Interviewer: A tyrosine on one strand of the target, uracil phosphoribosyltransferase, meets two helices and a loop of a 74-residue minibinder.

The target is: MGKVYVFDHPLIQHKLTYIRDKNTGTKEFRELVDEVATLMAFEITRDLPLEEVEIETPVSKARAKVIAGKKLGVIPILRAGIGMVDGILKLIPAAKVGHIGLYRDPQTLKPVEYYVKLPSDVEERDFIIVDPMLATGGSAVAAIDALKKRGAKSIKFMCLIAAPGRVKAVETAHPDVDIYIAALDERLNDHGYIVPGLGDAGDRLFGTK

The starting binder is: QSHYDSLQSMSEEEFVELLREILRLDGFSEEEQEKVLEELREFAKNSKNGLKVFAKILKKYLGGDDTVVYIKDQ

In silico complex, binder last:
Amino acid sequence: MGKVYVFDHPLIQHKLTYIRDKNTGTKEFRELVDEVATLMAFEITRDLPLEEVEIETPVSKARAKVIAGKKLGVIPILRAGIGMVDGILKLIPAAKVGHIGLYRDPQTLKPVEYYVKLPSDVEERDFIIVDPMLATGGSAVAAIDALKKRGAKSIKFMCLIAAPGRVKAVETAHPDVDIYIAALDERLNDHGYIVPGLGDAGDRLFGTK
Amino acid sequence: QSHYDSLQSMSEEEFVELLREILRLDGFSEEEQEKVLEELREFAKNSKNGLKVFAKILKKYLGGDDTVVYIKDQ
């Protein structure tokens, strides 16, 4: 059974305020998203295995700990998910990056994979799917489906802002997936935007309208 | 509303900027990136379906799962 983890750290709340602020420009928006992704990656990796190594400090030899080789994969849902990747790689540079591209068929309204590339060793790799917004649970569900269909066994989902009903949709479809959320907002509006939200994350990251 | 709908309306320059980020993350040098981006621009001149061109370029240069679903010609 997957766990929903909503961050409550003052630094994340502070940075999210400016991520939400309509006057924050593209450069600052990217930097803040990057920083929040780094802070979330710190927590999501708390259970990484350790192994002991021998090192030499300026004072003495010492036995110390390093991350035991666990294969990690970071998978943005294109386009907006890319904005979260660099922040995660800053802490976990050995992680491999894949990509999931989805579009909505205008006639069926169902998600369609237009591009999927995963790193090697899918069955042994721990995956983190990233998308700034969990607004239409369908993209998250479809991305998790895409990974599972290809043999992935360990999947976590990370986003900045989610709507409660969309979190529930993911929990129902994929009860084995942990969900990490920087902020759980109030609702979706009549146009499917998260309220209060931040607008369109893709547009803000790429400077489009 | 989200990235689904905006993807359908993305301009050539929006696809170029997205592809640049993907190529960077996949380890392409700046020179390699520019070569691939020029090909995207060239194919875009001959197509009205930007998403189809984008997906084709991704598959050609980065590979991917052989089971990836087709892109409609609209």

How do they fit together?

Designer: That tyrosine is target Y114. The binder's first and fourth helices lie against it and nearby strand residues, while its second helix covers a helical patch around target I82. Every structure and binding outcome here comes from computation, with nothing measured. Each design modifies the best so far, the incumbent.

Interviewer: What does F54Y do to the binder's affinity?

Designer: It lowers predicted affinity sharply. Binder F54, in the fourth helix, rests against target Y114, whereas the tyrosine finds no stable contact. The only chemical difference is a hydroxyl, which may be hard to accommodate in a snug, nonpolar spot.

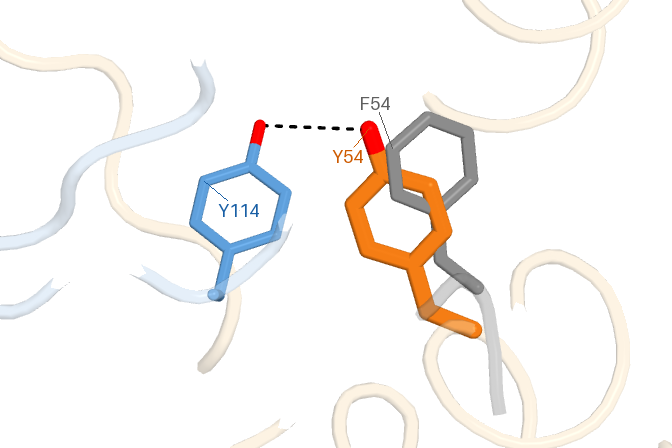
F54Y beside target Y114, with the old side chain gray, the new one orange and the target blue. Here and below, any dashes link polar atoms that lie close in one sampled model; the description keeps to bonds found in a majority of the models.

Interviewer: Does L51I+L62F sacrifice binding strength?

Designer: Yes, a great deal of it, according to the prediction. Both sit in the fourth helix. Binder I51 still meets target Y103 and Y114, while F62 trades a backbone hydrogen bond to target K117 for packing against Y115 and K117. Neighbouring binder G63 loses its hydrogen bond to target Y115. The added packing may not repay those bonds, but neither substitution is isolated.

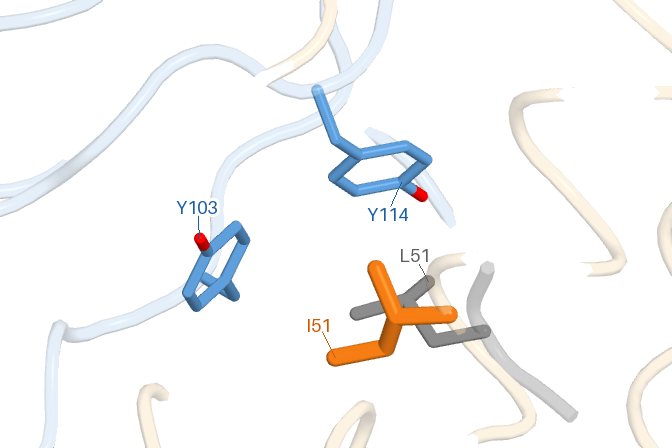
L51I beside target Y103 and Y114.

Interviewer: Would D26E+L62F disrupt binding?

Designer: Yes, modelled binding is weaker. In the second helix, the longer E26 keeps the hydrogen bond to target H99 and adds a salt bridge to K117. Binder positions 62 and 63 again lose their backbone hydrogen bonds, and binder I22 again leaves target I82. That recurrence casts suspicion on L62F, though it never appears alone.

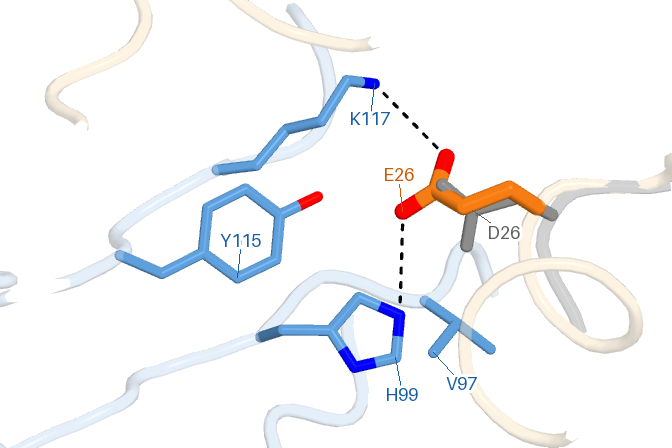
D26E among target V97, H99, Y115 and K117.

Interviewer: Does the L25P+V69L variant still hold onto the target as well as before?

Designer: No, it is predicted to hold far less well, and it cannot be placed reliably. Binder L25 normally covers target I82 and V85, while loop residue V69 only grazes target E113 and Y114. Proline lacks the amide hydrogen a helix uses, so it plausibly distorts the second helix, but the two effects cannot be separated.

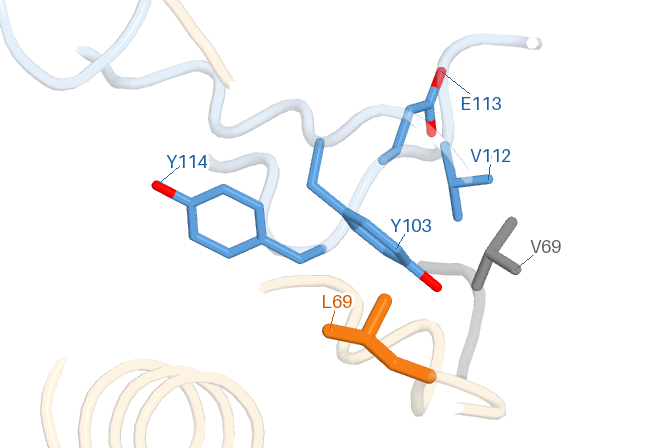
V69L overlaid on the incumbent's pose, near target Y103, V112, E113 and Y114.

Interviewer: Does L58H strengthen the binder's hold?

Designer: No, computed binding gets much weaker. Binder L58 extends from the fourth helix onto target Y115. With histidine there is no dependable arrangement to inspect, but a polar ring is probably a poor replacement for leucine's greasy surface.

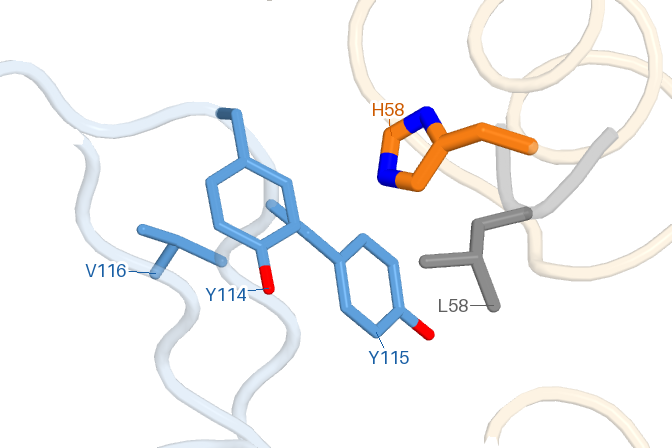
L58H near target Y114, Y115 and V116.

Interviewer: What does Y4I do to affinity?

Designer: It raises predicted affinity, and this design becomes the incumbent. In the first helix, isoleucine keeps tyrosine's packing against target L102, Y103 and P111 but gives up R104 and S139. Binder Q8 loses a hydrogen bond, while H3 gains one to the backbone of target R79, and binder L18 reaches target F206. The smaller side chain may let the helix settle with H3 better seated.

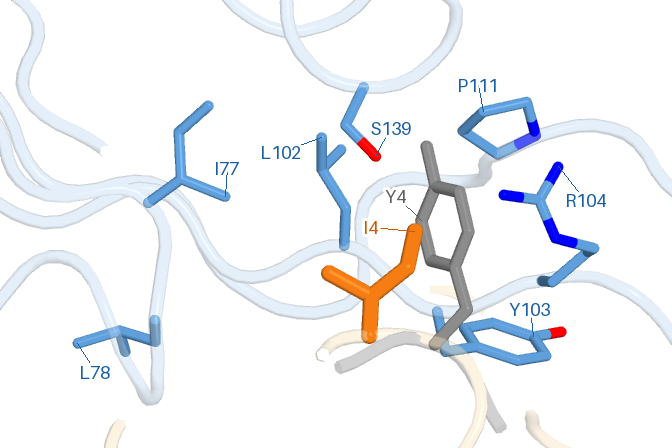
Y4I among target L102, Y103, R104, P111 and S139.

Interviewer: With I4 in place, does L58T sacrifice binding strength?

Designer: Yes, the expected loss is large. Threonine still touches target Y115, but distant binder H3 loses its hydrogen bonds to the backbone of target R79 and A80. Threonine is shorter, more polar and less suited to helices than leucine, so it may shift how the whole binder sits.

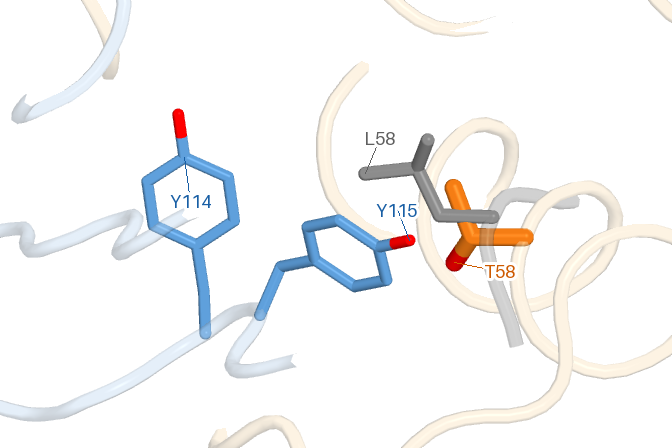
L58T beside target Y114 and Y115.

Interviewer: Would I4P disrupt binding?

Designer: Yes, predicted binding falls. Isoleucine's packing against target L102, Y103 and P111 gives way to a glancing touch on R104, and binder H3 comes away from target I77 and R79. Proline seems unable to fill the space, and its constrained backbone may displace its neighbour.

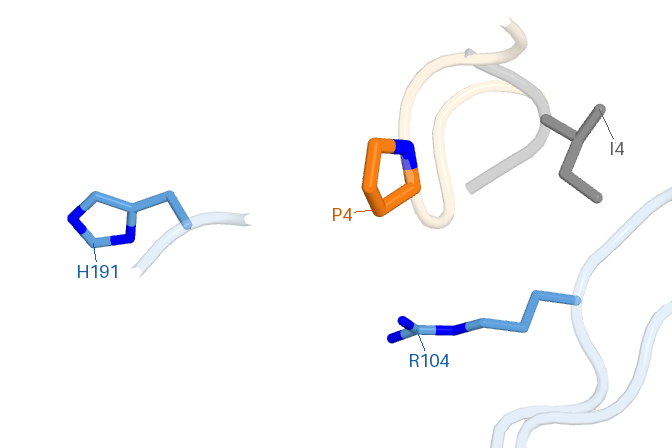
I4P near target R104 and H191, with the earlier binder overlaid on the new pose.

Interviewer: Does I4F+Q8E hold on as well as the incumbent?

Designer: No, it holds less well in the model. Binder F4 recovers the contacts tyrosine makes with target R104 and S139, and position 8, on the same helix and previously almost free, now leans on target Y103. Yet binder H3 loses its hold on target I77 and R79, which may outweigh those gains.

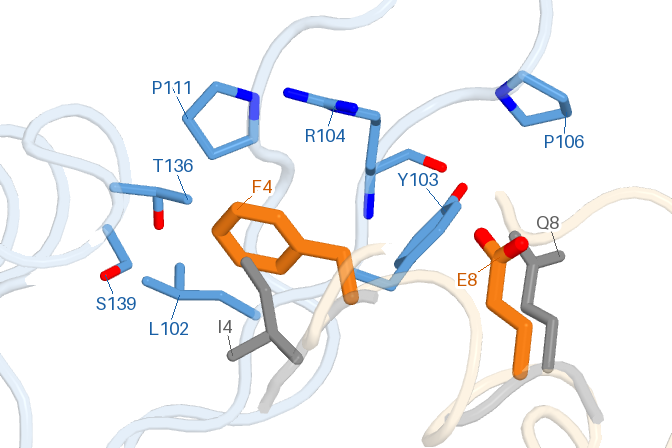
I4F+Q8E among target L102, Y103, R104, P106, P111 and S139.

Interviewer: Does R24H+L51D strengthen binding?

Designer: No, predicted binding is far weaker, with no trustworthy placement. In the incumbent, R24 on the second helix pairs with target D86, and binder L51 lies against target Y103 and Y114. A short, mostly neutral histidine would struggle to keep that salt bridge, and aspartate would put charge against aromatic rings. Either could account for the drop.

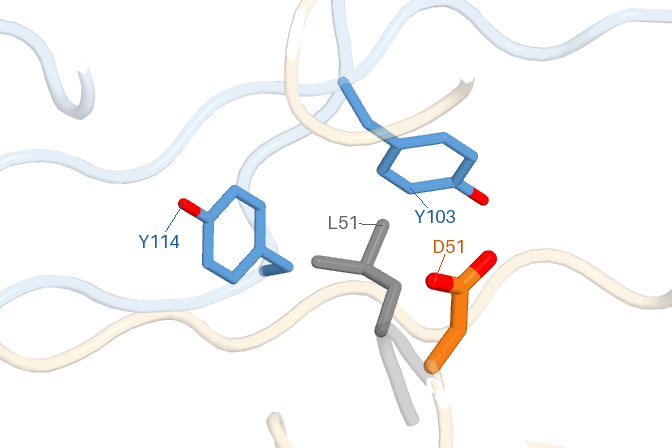
L51D overlaid on the incumbent's pose, beside target Y103 and Y114.

Interviewer: What does L58Y do to affinity?

Designer: It lowers computed affinity greatly. Leucine's fit against target Y115 is replaced by an uncertain binding geometry. Taken with histidine and threonine, this suggests that the position needs a nonpolar side chain of about leucine's size and shape.

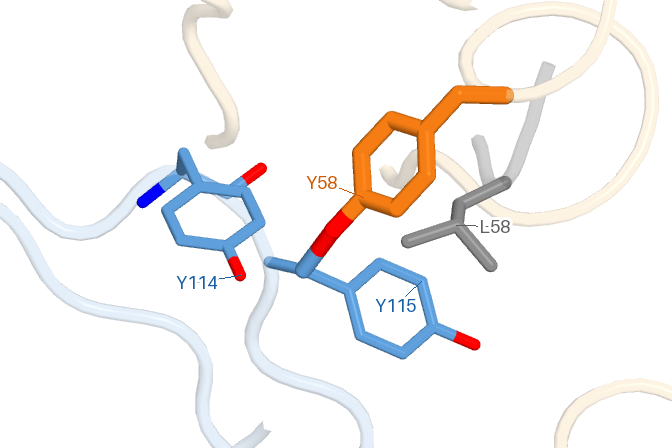
L58Y beside target Y114 and Y115.

Interviewer: Does Q1L+L51W give up any strength?

Designer: Yes, the modelled cost is heavy. The binder's first residue moves from target Y193 to R104, and binder W51 keeps target Y114 but loses Y103. Binder H3 also leaves target I77 and R79. Tryptophan may be too bulky to sit against both tyrosines, although the terminal substitution could contribute.

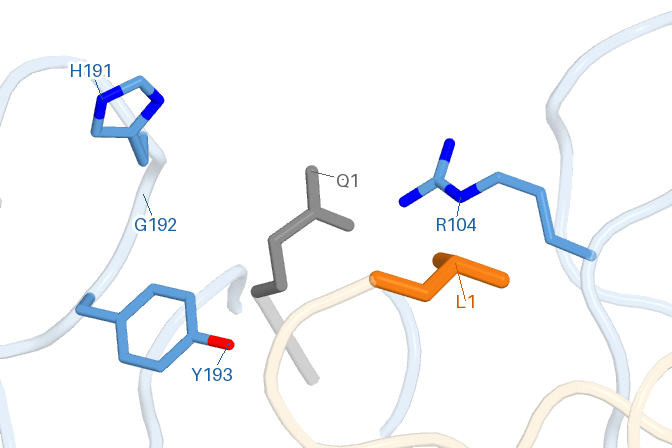
Q1L near target R104, H191, G192 and Y193.

Interviewer: Would V16A+D65E disrupt binding?

Designer: No, predicted binding looks undisturbed, and the incumbent stays. Binder position 16, in the second helix, has no lasting target contact with either side chain. In the loop, E65 retains aspartate's backbone hydrogen bond to target V116 and its salt bridge to R150, so either acid appears to serve.

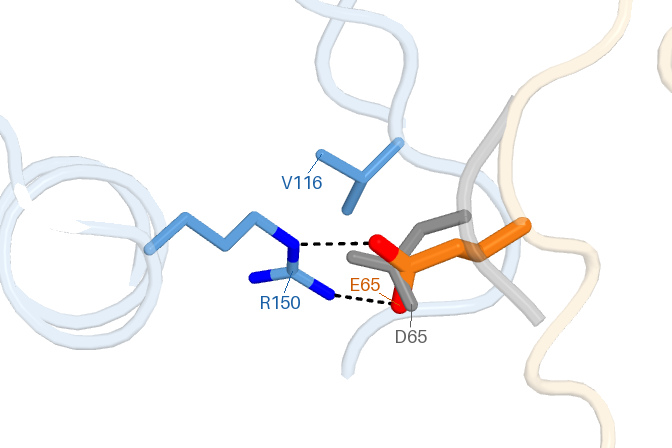
D65E beside target V116 and R150.

Interviewer: Does the variant with I4F alone hold on as well as before?

Designer: No, its predicted hold is weaker. Phenylalanine keeps isoleucine's partners and adds target R104, G138 and S139, but binder H3 again loses target I77 and R79. So this loss does not require Q8E. Both aromatic residues at position 4 touch more of the target than isoleucine and fare worse, perhaps because their bulk keeps H3 from settling.

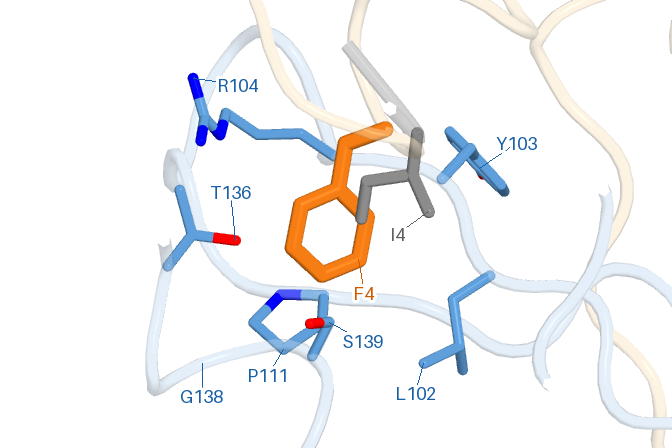
I4F among target L102, Y103, R104, P111, G138 and S139.

Interviewer: Does H3V+L58Y tighten the hold?

Designer: No, binding is expected to be much weaker, and the binder's position is unresolved. Valine cannot make the side-chain hydrogen bonds available to binder H3, whose partners include target D131 and the backbone of R79 and A80. However, L58Y alone already causes a large drop, so this says little about H3V itself.

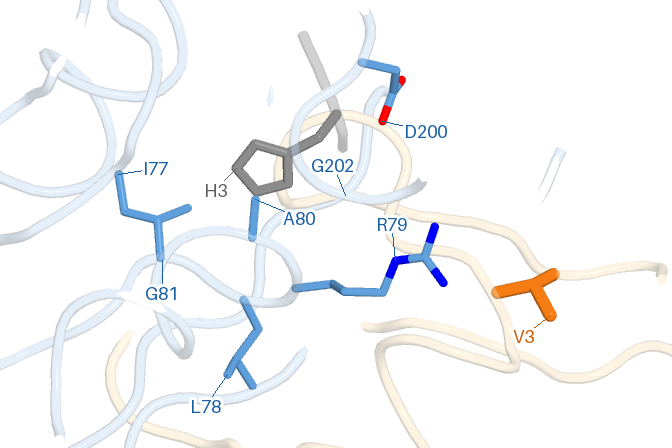
H3V overlaid on the incumbent's pose, near target I77, L78, R79, A80 and G81.

Interviewer: How does K72R affect affinity?

Designer: Predicted affinity holds steady, so the substitution is not kept. Binder K72, in the tail, just brushes target Q107. Arginine rests against it and forms a salt bridge with target D105. Such pairs often bring little when they compete with water and restrain a flexible loop, which may apply here.

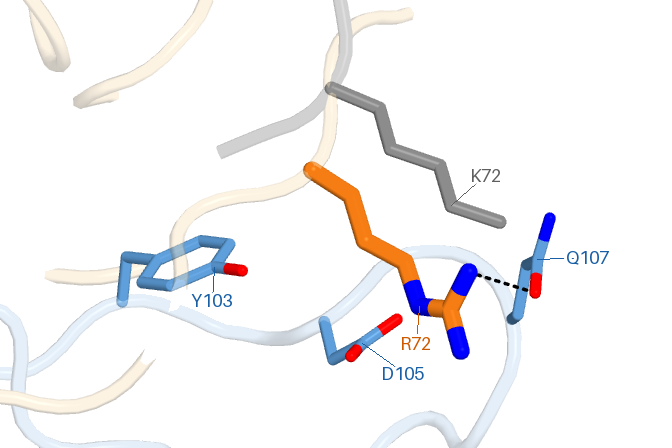
K72R near target Y103, D105 and Q107.

Interviewer: Does S2D+I71P sacrifice binding strength?

Designer: No, predicted strength improves, and both join I4 in the incumbent. Near the amino terminus, binder S2 hardly reaches the target, whereas D2 forms a salt bridge with target R104 and hydrogen bonds to T136 and S139. In the tail, binder P71 keeps the contact with target Y103, binder V68 gains packing against target E113 and Y115, and binder V69 pairs backbones with E113. Aspartate suits that positive, hydroxyl-rich patch, and proline may stiffen the tail, but the credit belongs to the pair.

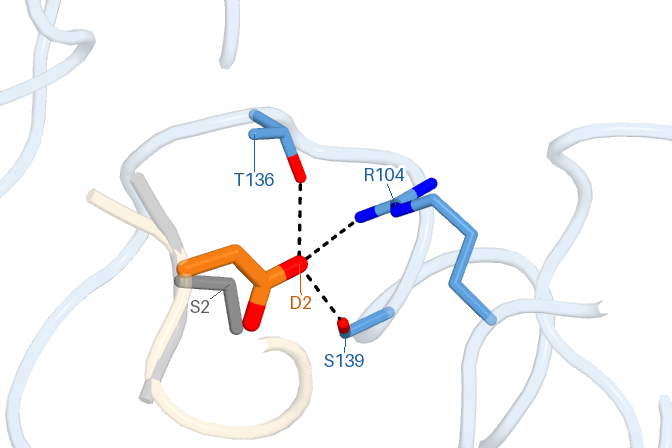
S2D beside target R104, T136 and S139.

Interviewer: Would Q8L+V69P disrupt binding?

Designer: Yes, computed binding declines. Binder L8 packs against target Y103 and P106, where glutamine makes little contact. Binder P69 also touches target Y103, but loses valine's packing against V112 and its backbone hydrogen bonds to Y103 and E113. Proline cannot donate a backbone hydrogen bond, a plausible cause, though Q8L may share the blame.

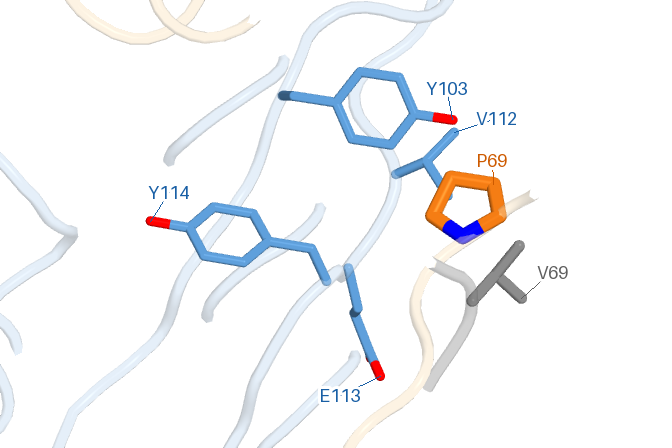
V69P near target Y103, V112, E113 and Y114.

Interviewer: Which design comes out best overall?

Designer: The one carrying S2D+Y4I+I71P. It is predicted to bind far better than the start, with a confidently modelled interface.

Its sequence is: QDHIDSLQSMSEEEFVELLREILRLDGFSEEEQEKVLEELREFAKNSKNGLKVFAKILKKYLGGDDTVVYPKDQ

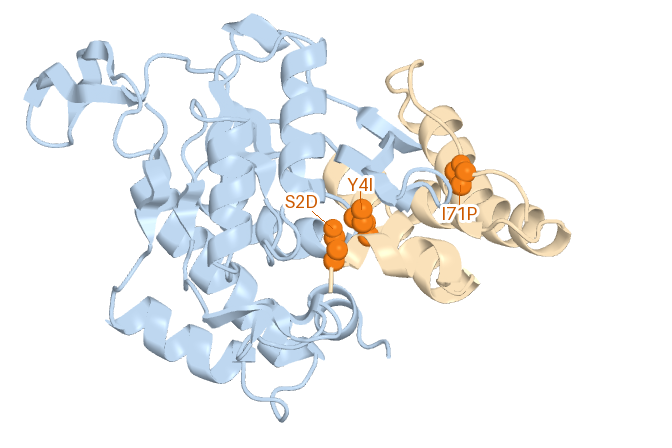
The whole final complex, with the target pale blue, the binder pale orange and the side chains changed by S2D+Y4I+I71P as orange spheres.

Interviewer: So what does this target want from a binder?

Designer: At the binder's amino end, the predictions favor polar contacts beside a compact hydrophobic residue. Binder D2 faces target R104, T136 and S139, binder H3 bonds to target D131 and the R79 backbone, and binder I4 fits target L102, Y103 and P111.

Along target Y103, Y114 and Y115, they favor keeping the binder's nonpolar L51, F54 and L58, with the clearest evidence at 54 and 58. The best design also retains binder L18, I22 and L25 over target I82, binder R24 opposite target D86, and an acid at binder position 65 opposite target R150. Backbone hydrogen bonds from binder positions 62, 63, 65 and 69 fasten it along the target's strand.

The predictions discourage aromatic rings or proline at position 4, an added hydroxyl at 54, and polar or bulky residues at 58. Paired substitutions also warn, less conclusively, against replacing L51, against phenylalanine at 62, and against proline at 25 or 69. Throughout, they favor a side chain that preserves the surrounding hydrogen bonds over one that merely touches more of the target.